User: What surface does this nanobody cover on its target, a DUF3126 domain-containing protein from Alphaproteobacteria?

Target: MTPAERAAVQAHLRRLFGNNRIAVTAPERKGGSVELKVGDEFIGTVHRDAEDGEVSYAIQIIVLSDDLEMPN

Starting binder: DVQLVESGGGLVQAGGSLGLSCAASGTIGFVLRYGWYRQAPGKQREMVATSLLSRFTNYADSAKGRFTISRDNAKNTVYLQMNSLKPEDTAVYYCNYLNVQSSGGLVQYWGQGTQVTVSS

Backbone model:
């Protein structure tokens, strides 16, 4: 993903999640995934998909079982 | 289908407090983000308070230190406690859910809103 694409995805997610601390950053390692963070805290990854001439961005969010709220 | 119904709005004097509620009914999936937004006449709707993954709370600068968002999962109800109210807080307040559906898609739900009027 280009810097411009990361910025556009970041702006969209900030609006969608209602959280201006959302950051979409380059991977720390060559060949790694684009990172999704809140402030400095990693919560997932962003993946560009260009299937059938259409570009989309898949968002993967990692939720640990210990972080889930108990269902009633 | 999910329906959101806000309540608790009304007329209050400046410096006063109000508690808003947003009851959700229907088939509720995973709630990724819940929040409160408001819209004053002639202005764009603005974020007031949100909670992402039930971990990352974010407030508008105008609300910090005065408003508190919370959720009772057992009742599927989101709250906004508003203290030290100012005339500038006068608006229609909307609750909003961003949910993950069983199909894996994202969907937003909006309530119809509740009017908050703060008199000087």
């Amino acid at each position: 993903m280009t810097p411009a694409e990361r910025a556009a995805v970041q702006a969209h997610l900030r609006r969608l999640f209602g959280n201006n601390r959302i950051a979409v950053t380059a991977p720390e390692r060559k060949g790694g995934s684009v990172e999704l963070k809140v402030g400095d805290e990693f919560i997932g990854t962003v993946h560009r998909d260009a299937e059938d001439g259409e570009v989309s961005y898949a968002i993967q969010i990692i939720v640990l079982s210990d972080d889930l709220e108990m269902p009633n | 289908d999910v329906q959101l119904v806000e309540s608790g709005g009304g007329l209050v004097q400046a410096g006063g407090s109000l508690g808003l509620s947003c009851a959700a009914s229907g088939t509720i999936g995973f709630v990724l983000r819940y929040g409160w937004y408001r819209q004053a006449p002639g202005k764009q709707r603005e974020m007031v308070a949100t909670s992402l993954l039930s971990r990352f709370t974010n407030y508008a600068d105008s609300a910090k230190g005065r408003f508190t968002i919370s959720r009772d999962n057992a009742k599927n109800t989101v709250y906004l406690q508003m203290n030290s109210l100012k005339p500038e807080d006068t608006a229609v307040y909307y609750c909003n859910y961003l949910n993950v559906q069983s199909s894996g898609g994202l969907v937003q739900y909006w309530g119809q809103g509740t009017q908050v009027t703060v008199s000087s």

Advisor: It covers a hydrophobic patch formed by target Leu16 and Phe17 on a helix and Val38, Ile43 and Ile61 on strands, bordered by acidic Glu41, Asp67 and Glu69. Numbering is sequential along each chain, without an antibody scheme. All structures, gains, losses and ties here are computed rather than measured.

User: Methionine in place of the binder's Arg33: good idea or bad?

Advisor: Good idea; predicted affinity rises. This CDR1 residue keeps touching target Phe17, although it and binder Asn58 lose hydrogen bonds to the target backbone. An uncharged side chain probably suits that hydrophobic neighbour better. This variant becomes the parent, the design to build on and compare against.

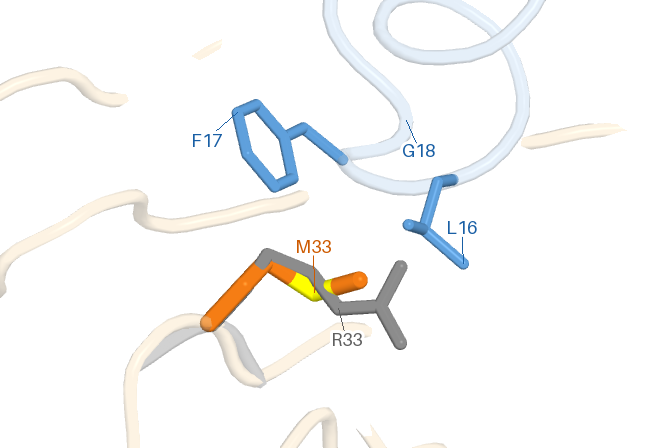
Methionine (orange) in place of Arg33 (gray), with target Leu16, Phe17 and Gly18 (blue). Throughout, dashed lines are the polar contacts of just the one model drawn; the text counts only contacts that most of the models share.

User: Do glutamate in place of Ser54 and tryptophan in place of Leu98 disrupt association?

Advisor: Yes, predicted association falls sharply, with no reliable bound structure. Glutamate may repel target Glu69, serine's hydrogen-bond partner, or tryptophan may crowd target Leu16 and Phe17.

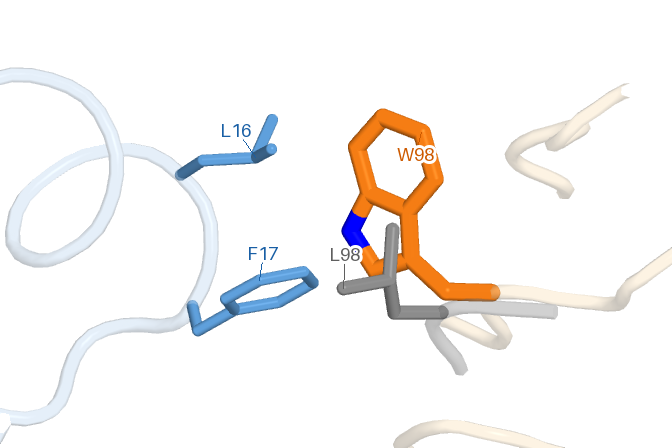
Tryptophan in place of Leu98, with target Leu16 and Phe17.

User: Would tyrosine in place of Leu52 and glutamine in place of Ser54 strengthen the grip?

Advisor: No, the modelled grip weakens greatly, and the binder's placement becomes uncertain. Both residues grow, so either might fit poorly, tyrosine against target Phe17 or glutamine beside target Glu69.

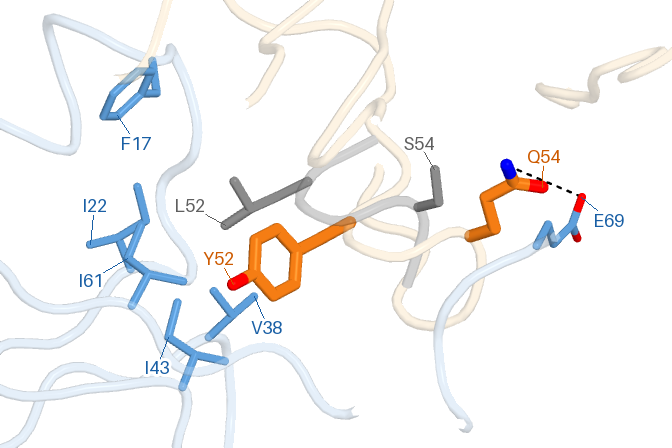
Tyrosine and glutamine in place of Leu52 and Ser54, with target Phe17 and Glu69.

User: Do phenylalanine in place of Leu32 and leucine in place of Phe56 make a better binder?

Advisor: No, a far poorer one is predicted, without a convincing complex. Leu32 lies against target Phe17 and Ile61, and Phe56 against target Val38, Glu41 and Ile43. Staying hydrophobic is apparently not enough.

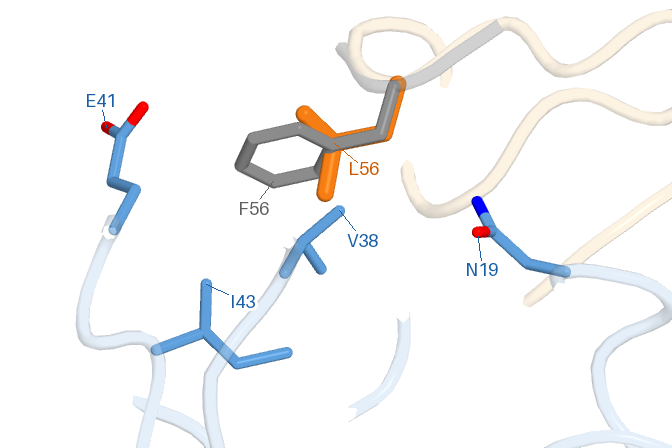
Leucine in place of Phe56, overlaid on the parent's pose, with target Val38 and Ile43.

User: Rank lysine in place of Arg55 against the parent.

Advisor: They look equivalent in prediction, so the parent stays. Lysine keeps the salt bridges to target Glu41 and Asp67, suggesting that either positive side chain serves.

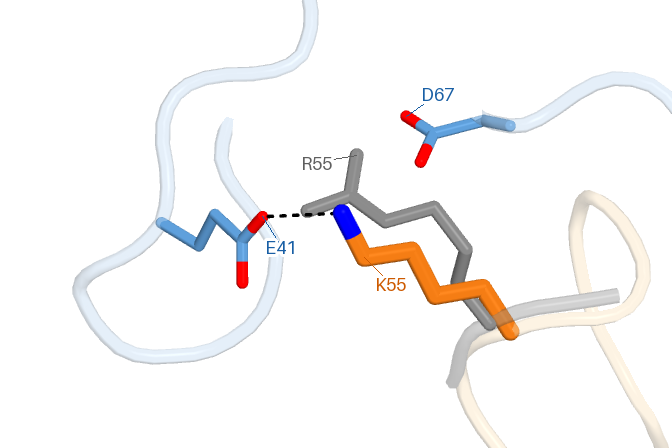
Lysine in place of Arg55, with target Glu41 and Asp67.

User: Lysine in place of Leu52, aspartate in place of Leu98: good idea or bad?

Advisor: Bad idea; computed binding drops steeply, and no dependable arrangement emerges. Both leucines touch target Phe17, where burying a charge is probably costly.

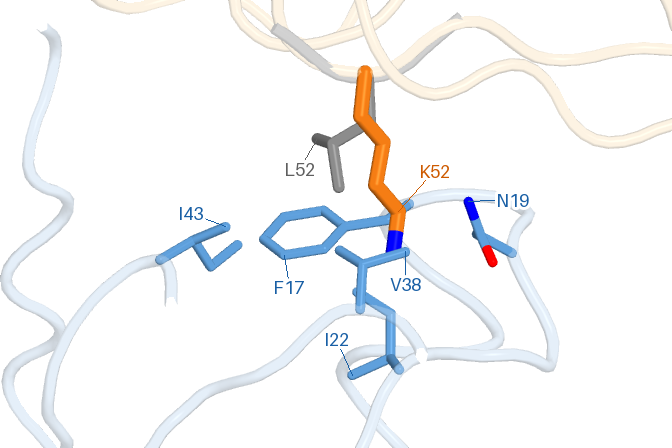
Lysine in place of Leu52, overlaid on the parent's pose, with target Phe17.

User: Does glutamine in place of Asn99 disrupt association?

Advisor: No, predicted association is essentially unaffected. Neither amide makes lasting contact with the target from this CDR3 position, and asparagine stays.

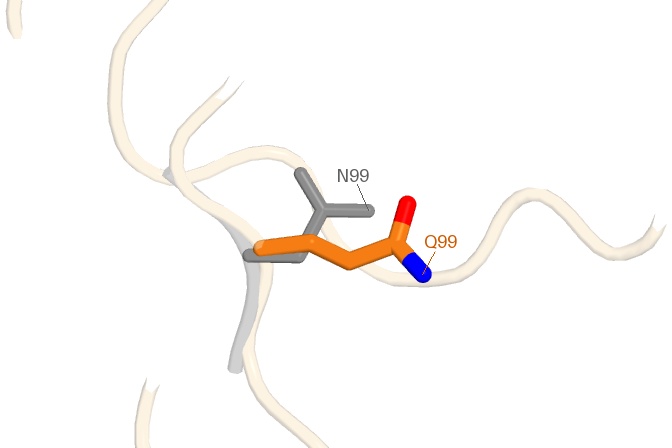
Glutamine in place of Asn99, with no target residue nearby.

User: Would lysine in place of Leu53 strengthen the grip?

Advisor: No, the expected grip is much weaker, with no trustworthy placement. This CDR2 leucine rests on target Ile43 and Ile61, which probably cannot compensate lysine's charge for leaving water.

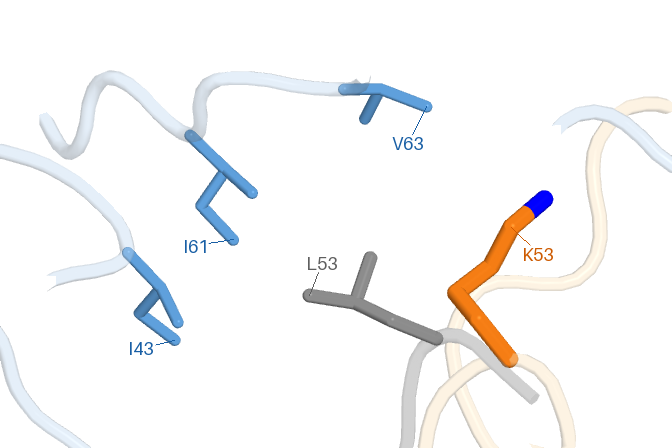
Lysine in place of Leu53, overlaid on the parent's pose, with target Ile43 and Ile61.

User: Is the variant with only leucine in place of Phe56 a better binder?

Advisor: No, it is predicted to be far poorer, and its position is unresolved. This CDR2 substitution is thus damaging by itself, perhaps because leucine cannot span target Val38, Glu41 and Ile43 as the ring does.

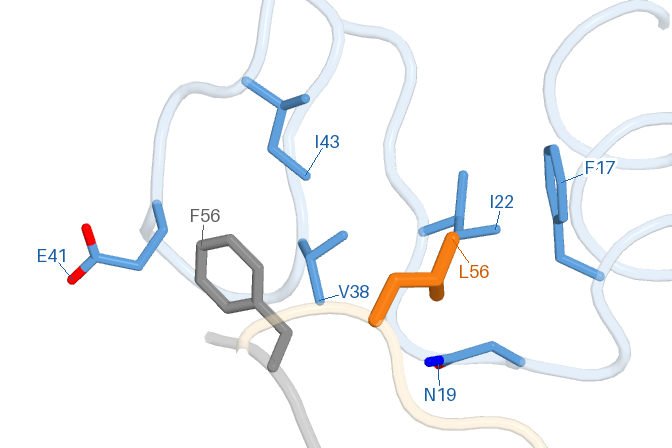
Leucine in place of Phe56, with target Val38, Glu41 and Ile43.

User: Rank valine in place of Leu98 plus phenylalanine in place of Leu106 against the parent.

Advisor: The variant is predicted to bind more strongly and becomes the parent. In CDR3, Val98 still touches target Leu16 and Phe17. Leu106 only grazes them, whereas Phe106 sits against both and reaches target Ile59. Binder Asn58 also regains its hydrogen bond to target Gly18. Fuller packing plausibly helps, though neither substitution is tested alone.

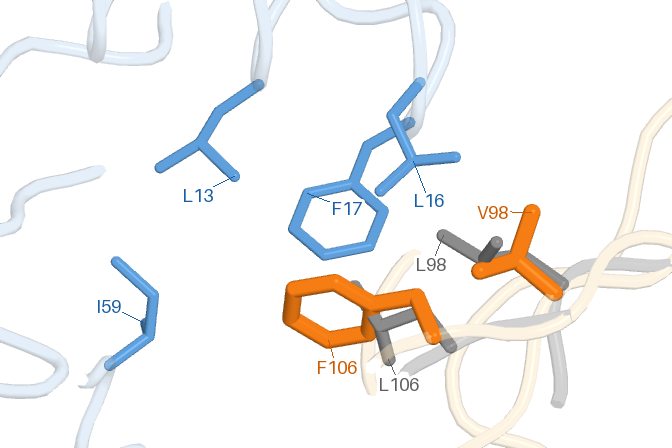
Valine and phenylalanine in place of Leu98 and Leu106, with target Leu16, Phe17 and Ile59.

User: Isoleucine in place of Phe56: good idea or bad?

Advisor: Bad idea; predicted binding drops. Isoleucine keeps contact with target Val38 but loses Glu41 and Ile43, again suggesting that the ring's reach matters.

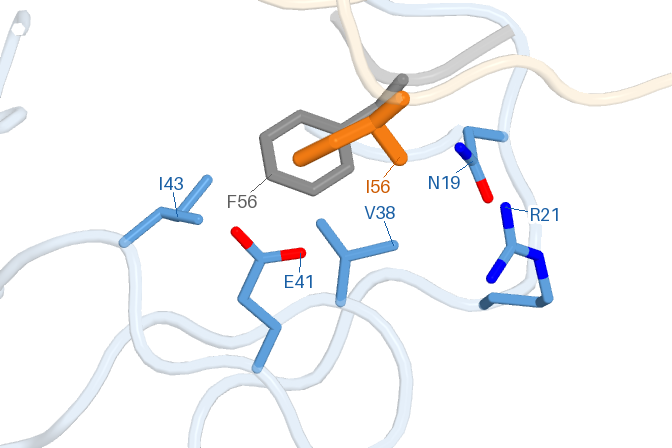
Isoleucine in place of Phe56, with target Val38, Glu41 and Ile43.

User: Do tryptophan in place of Leu52 and leucine in place of Phe106 disrupt association?

Advisor: Yes, modelled association is severely disrupted, leaving no credible complex. Tryptophan may be too bulky beside target Phe17, while the other substitution removes the ring that reaches target Ile59.

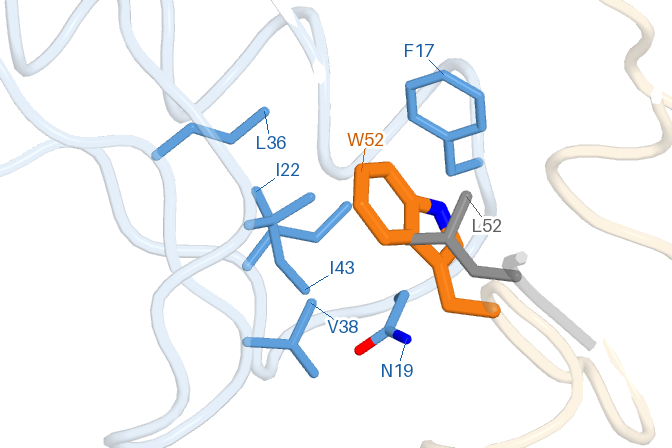
Tryptophan in place of Leu52, with target Phe17, Ile22 and Val38.

User: Would isoleucine in place of Leu53 and arginine in place of Phe56 strengthen the grip?

Advisor: No, the computed grip weakens drastically, with no clear binding mode. Arginine may bring charge against target Val38 and Ile43, and isoleucine's branching could disturb packing with target Ile61.

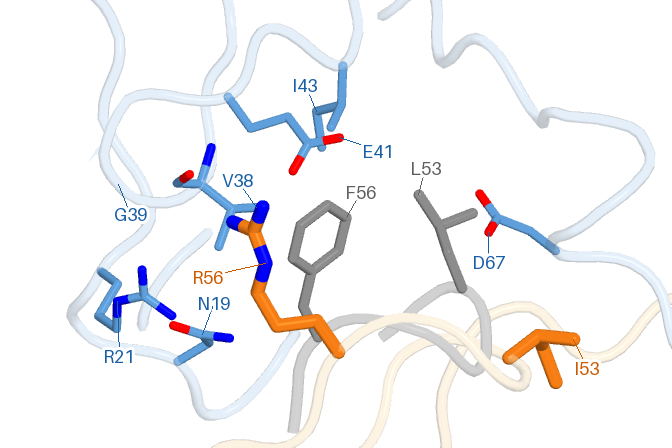
Isoleucine and arginine in place of Leu53 and Phe56, overlaid on the parent's pose, with target Val38 and Ile43.

User: Do arginine in place of Leu32 and asparagine in place of Ser54 make a better binder?

Advisor: No, the prediction is much poorer. Leucine's contacts with target Phe17 and Ile61 vanish, and both new residues merely brush target Glu69. Ser54 has no stable contact in this parent, so lost packing seems the likelier cause.

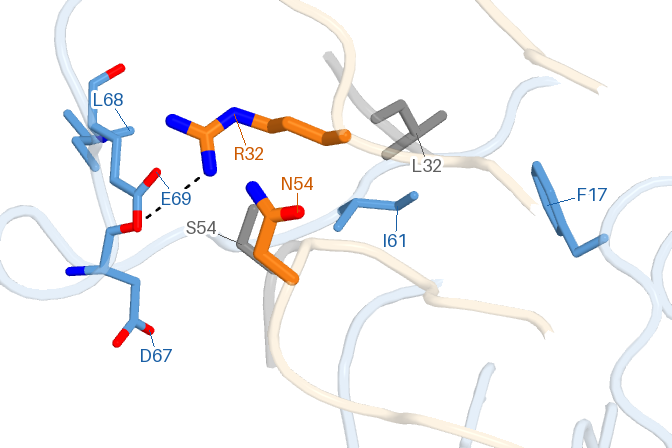
Arginine and asparagine in place of Leu32 and Ser54, with target Phe17, Ile61 and Glu69.

User: Rank aspartate in place of both Asn58 and Gln108 against the parent.

Advisor: The parent is expected to bind more strongly. Position 58 trades its hydrogen bond to the backbone of target Gly18 for one to Asn20, while position 108 nearly loses touch with target Leu16. Either could be responsible.

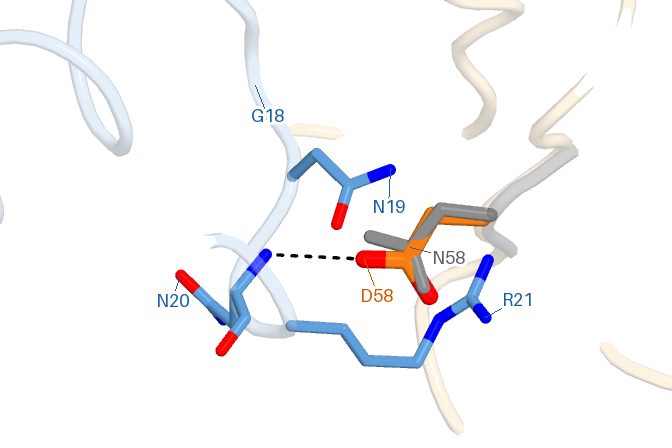
Aspartate in place of Asn58, with target Gly18, Asn19 and Asn20.

User: Phenylalanine in place of Leu52, leucine in place of Phe106: good idea or bad?

Advisor: Bad idea; modelled binding drops. Phe52 keeps target Phe17 and adds Ile22, Val38 and Ile43, but Leu106 only skims the target helix, and binder Leu32 and Asn73 lose packing against target Ile61 and Glu69, respectively. These losses may outweigh the gains.

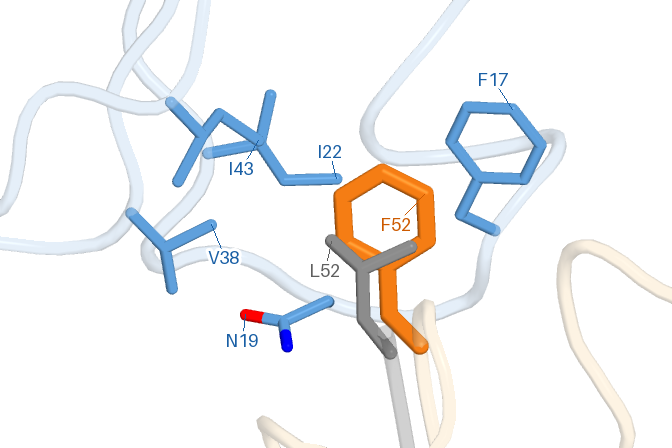
Phenylalanine in place of Leu52, with target Phe17, Ile22, Val38 and Ile43.

User: Do glutamate in place of Leu52 and glycine in place of Arg55 disrupt association?

Advisor: Yes, predicted association suffers heavily, with no reliable placement. Glutamate would put charge beside target Phe17, and glycine cannot form salt bridges with target Glu41 and Asp67. Both may hurt.

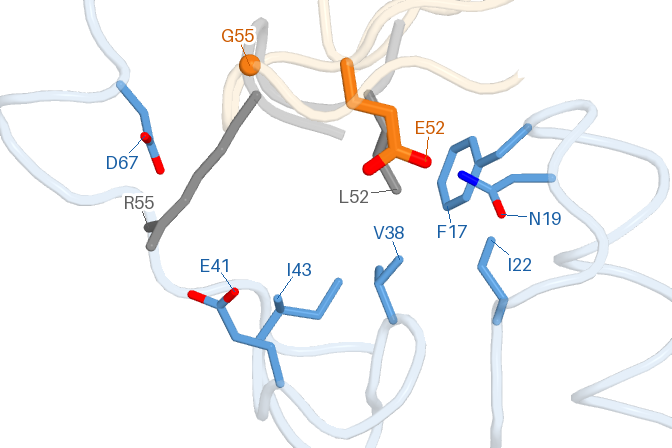
Glutamate and glycine in place of Leu52 and Arg55, overlaid on the parent's pose, with target Phe17, Glu41 and Asp67.

User: Would tyrosine in place of Phe30 strengthen the grip?

Advisor: No, predicted binding stays roughly where it is, and the parent is kept. Phenylalanine rests on target Val63 and Leu68, whereas tyrosine just grazes Val63 and Asp67, so this CDR1 packing may contribute little.

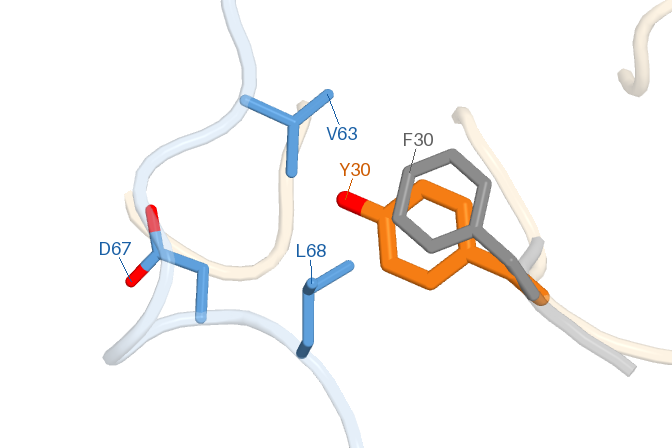
Tyrosine in place of Phe30, with target Val63, Asp67 and Leu68.

User: Which design is best overall?

Advisor: The one carrying Met33, Val98 and Phe106. It is predicted to bind far better than the starting binder, with moderate confidence in its interface.

Its sequence: DVQLVESGGGLVQAGGSLGLSCAASGTIGFVLMYGWYRQAPGKQREMVATSLLSRFTNYADSAKGRFTISRDNAKNTVYLQMNSLKPEDTAVYYCNYVNVQSSGGFVQYWGQGTQVTVSS

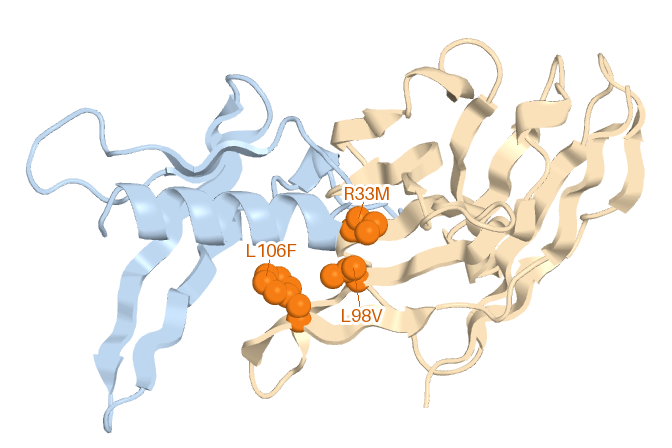
The final complex, target pale blue and binder pale orange, with substituted side chains as orange spheres.

User: What does this target want from a binder?

Advisor: The predictions favor well-fitted hydrophobic side chains around target Leu16, Phe17, Ile59 and Ile61, supplied by binder Leu32, Met33, Leu52, Leu53, Val98 and Phe106. They also favor phenylalanine at binder position 56, across target Val38 and Ile43. Among the polar contacts, arginine or lysine at 55 suits target Glu41 and Asp67, and neutral amides at 58 and 108 fare better than a pair of aspartates.

They argue against charge in the hydrophobic patch and against smaller aliphatic residues at 56. Every variant replacing Leu52 also fares worse, though always alongside another substitution, so leucine is the safest choice there.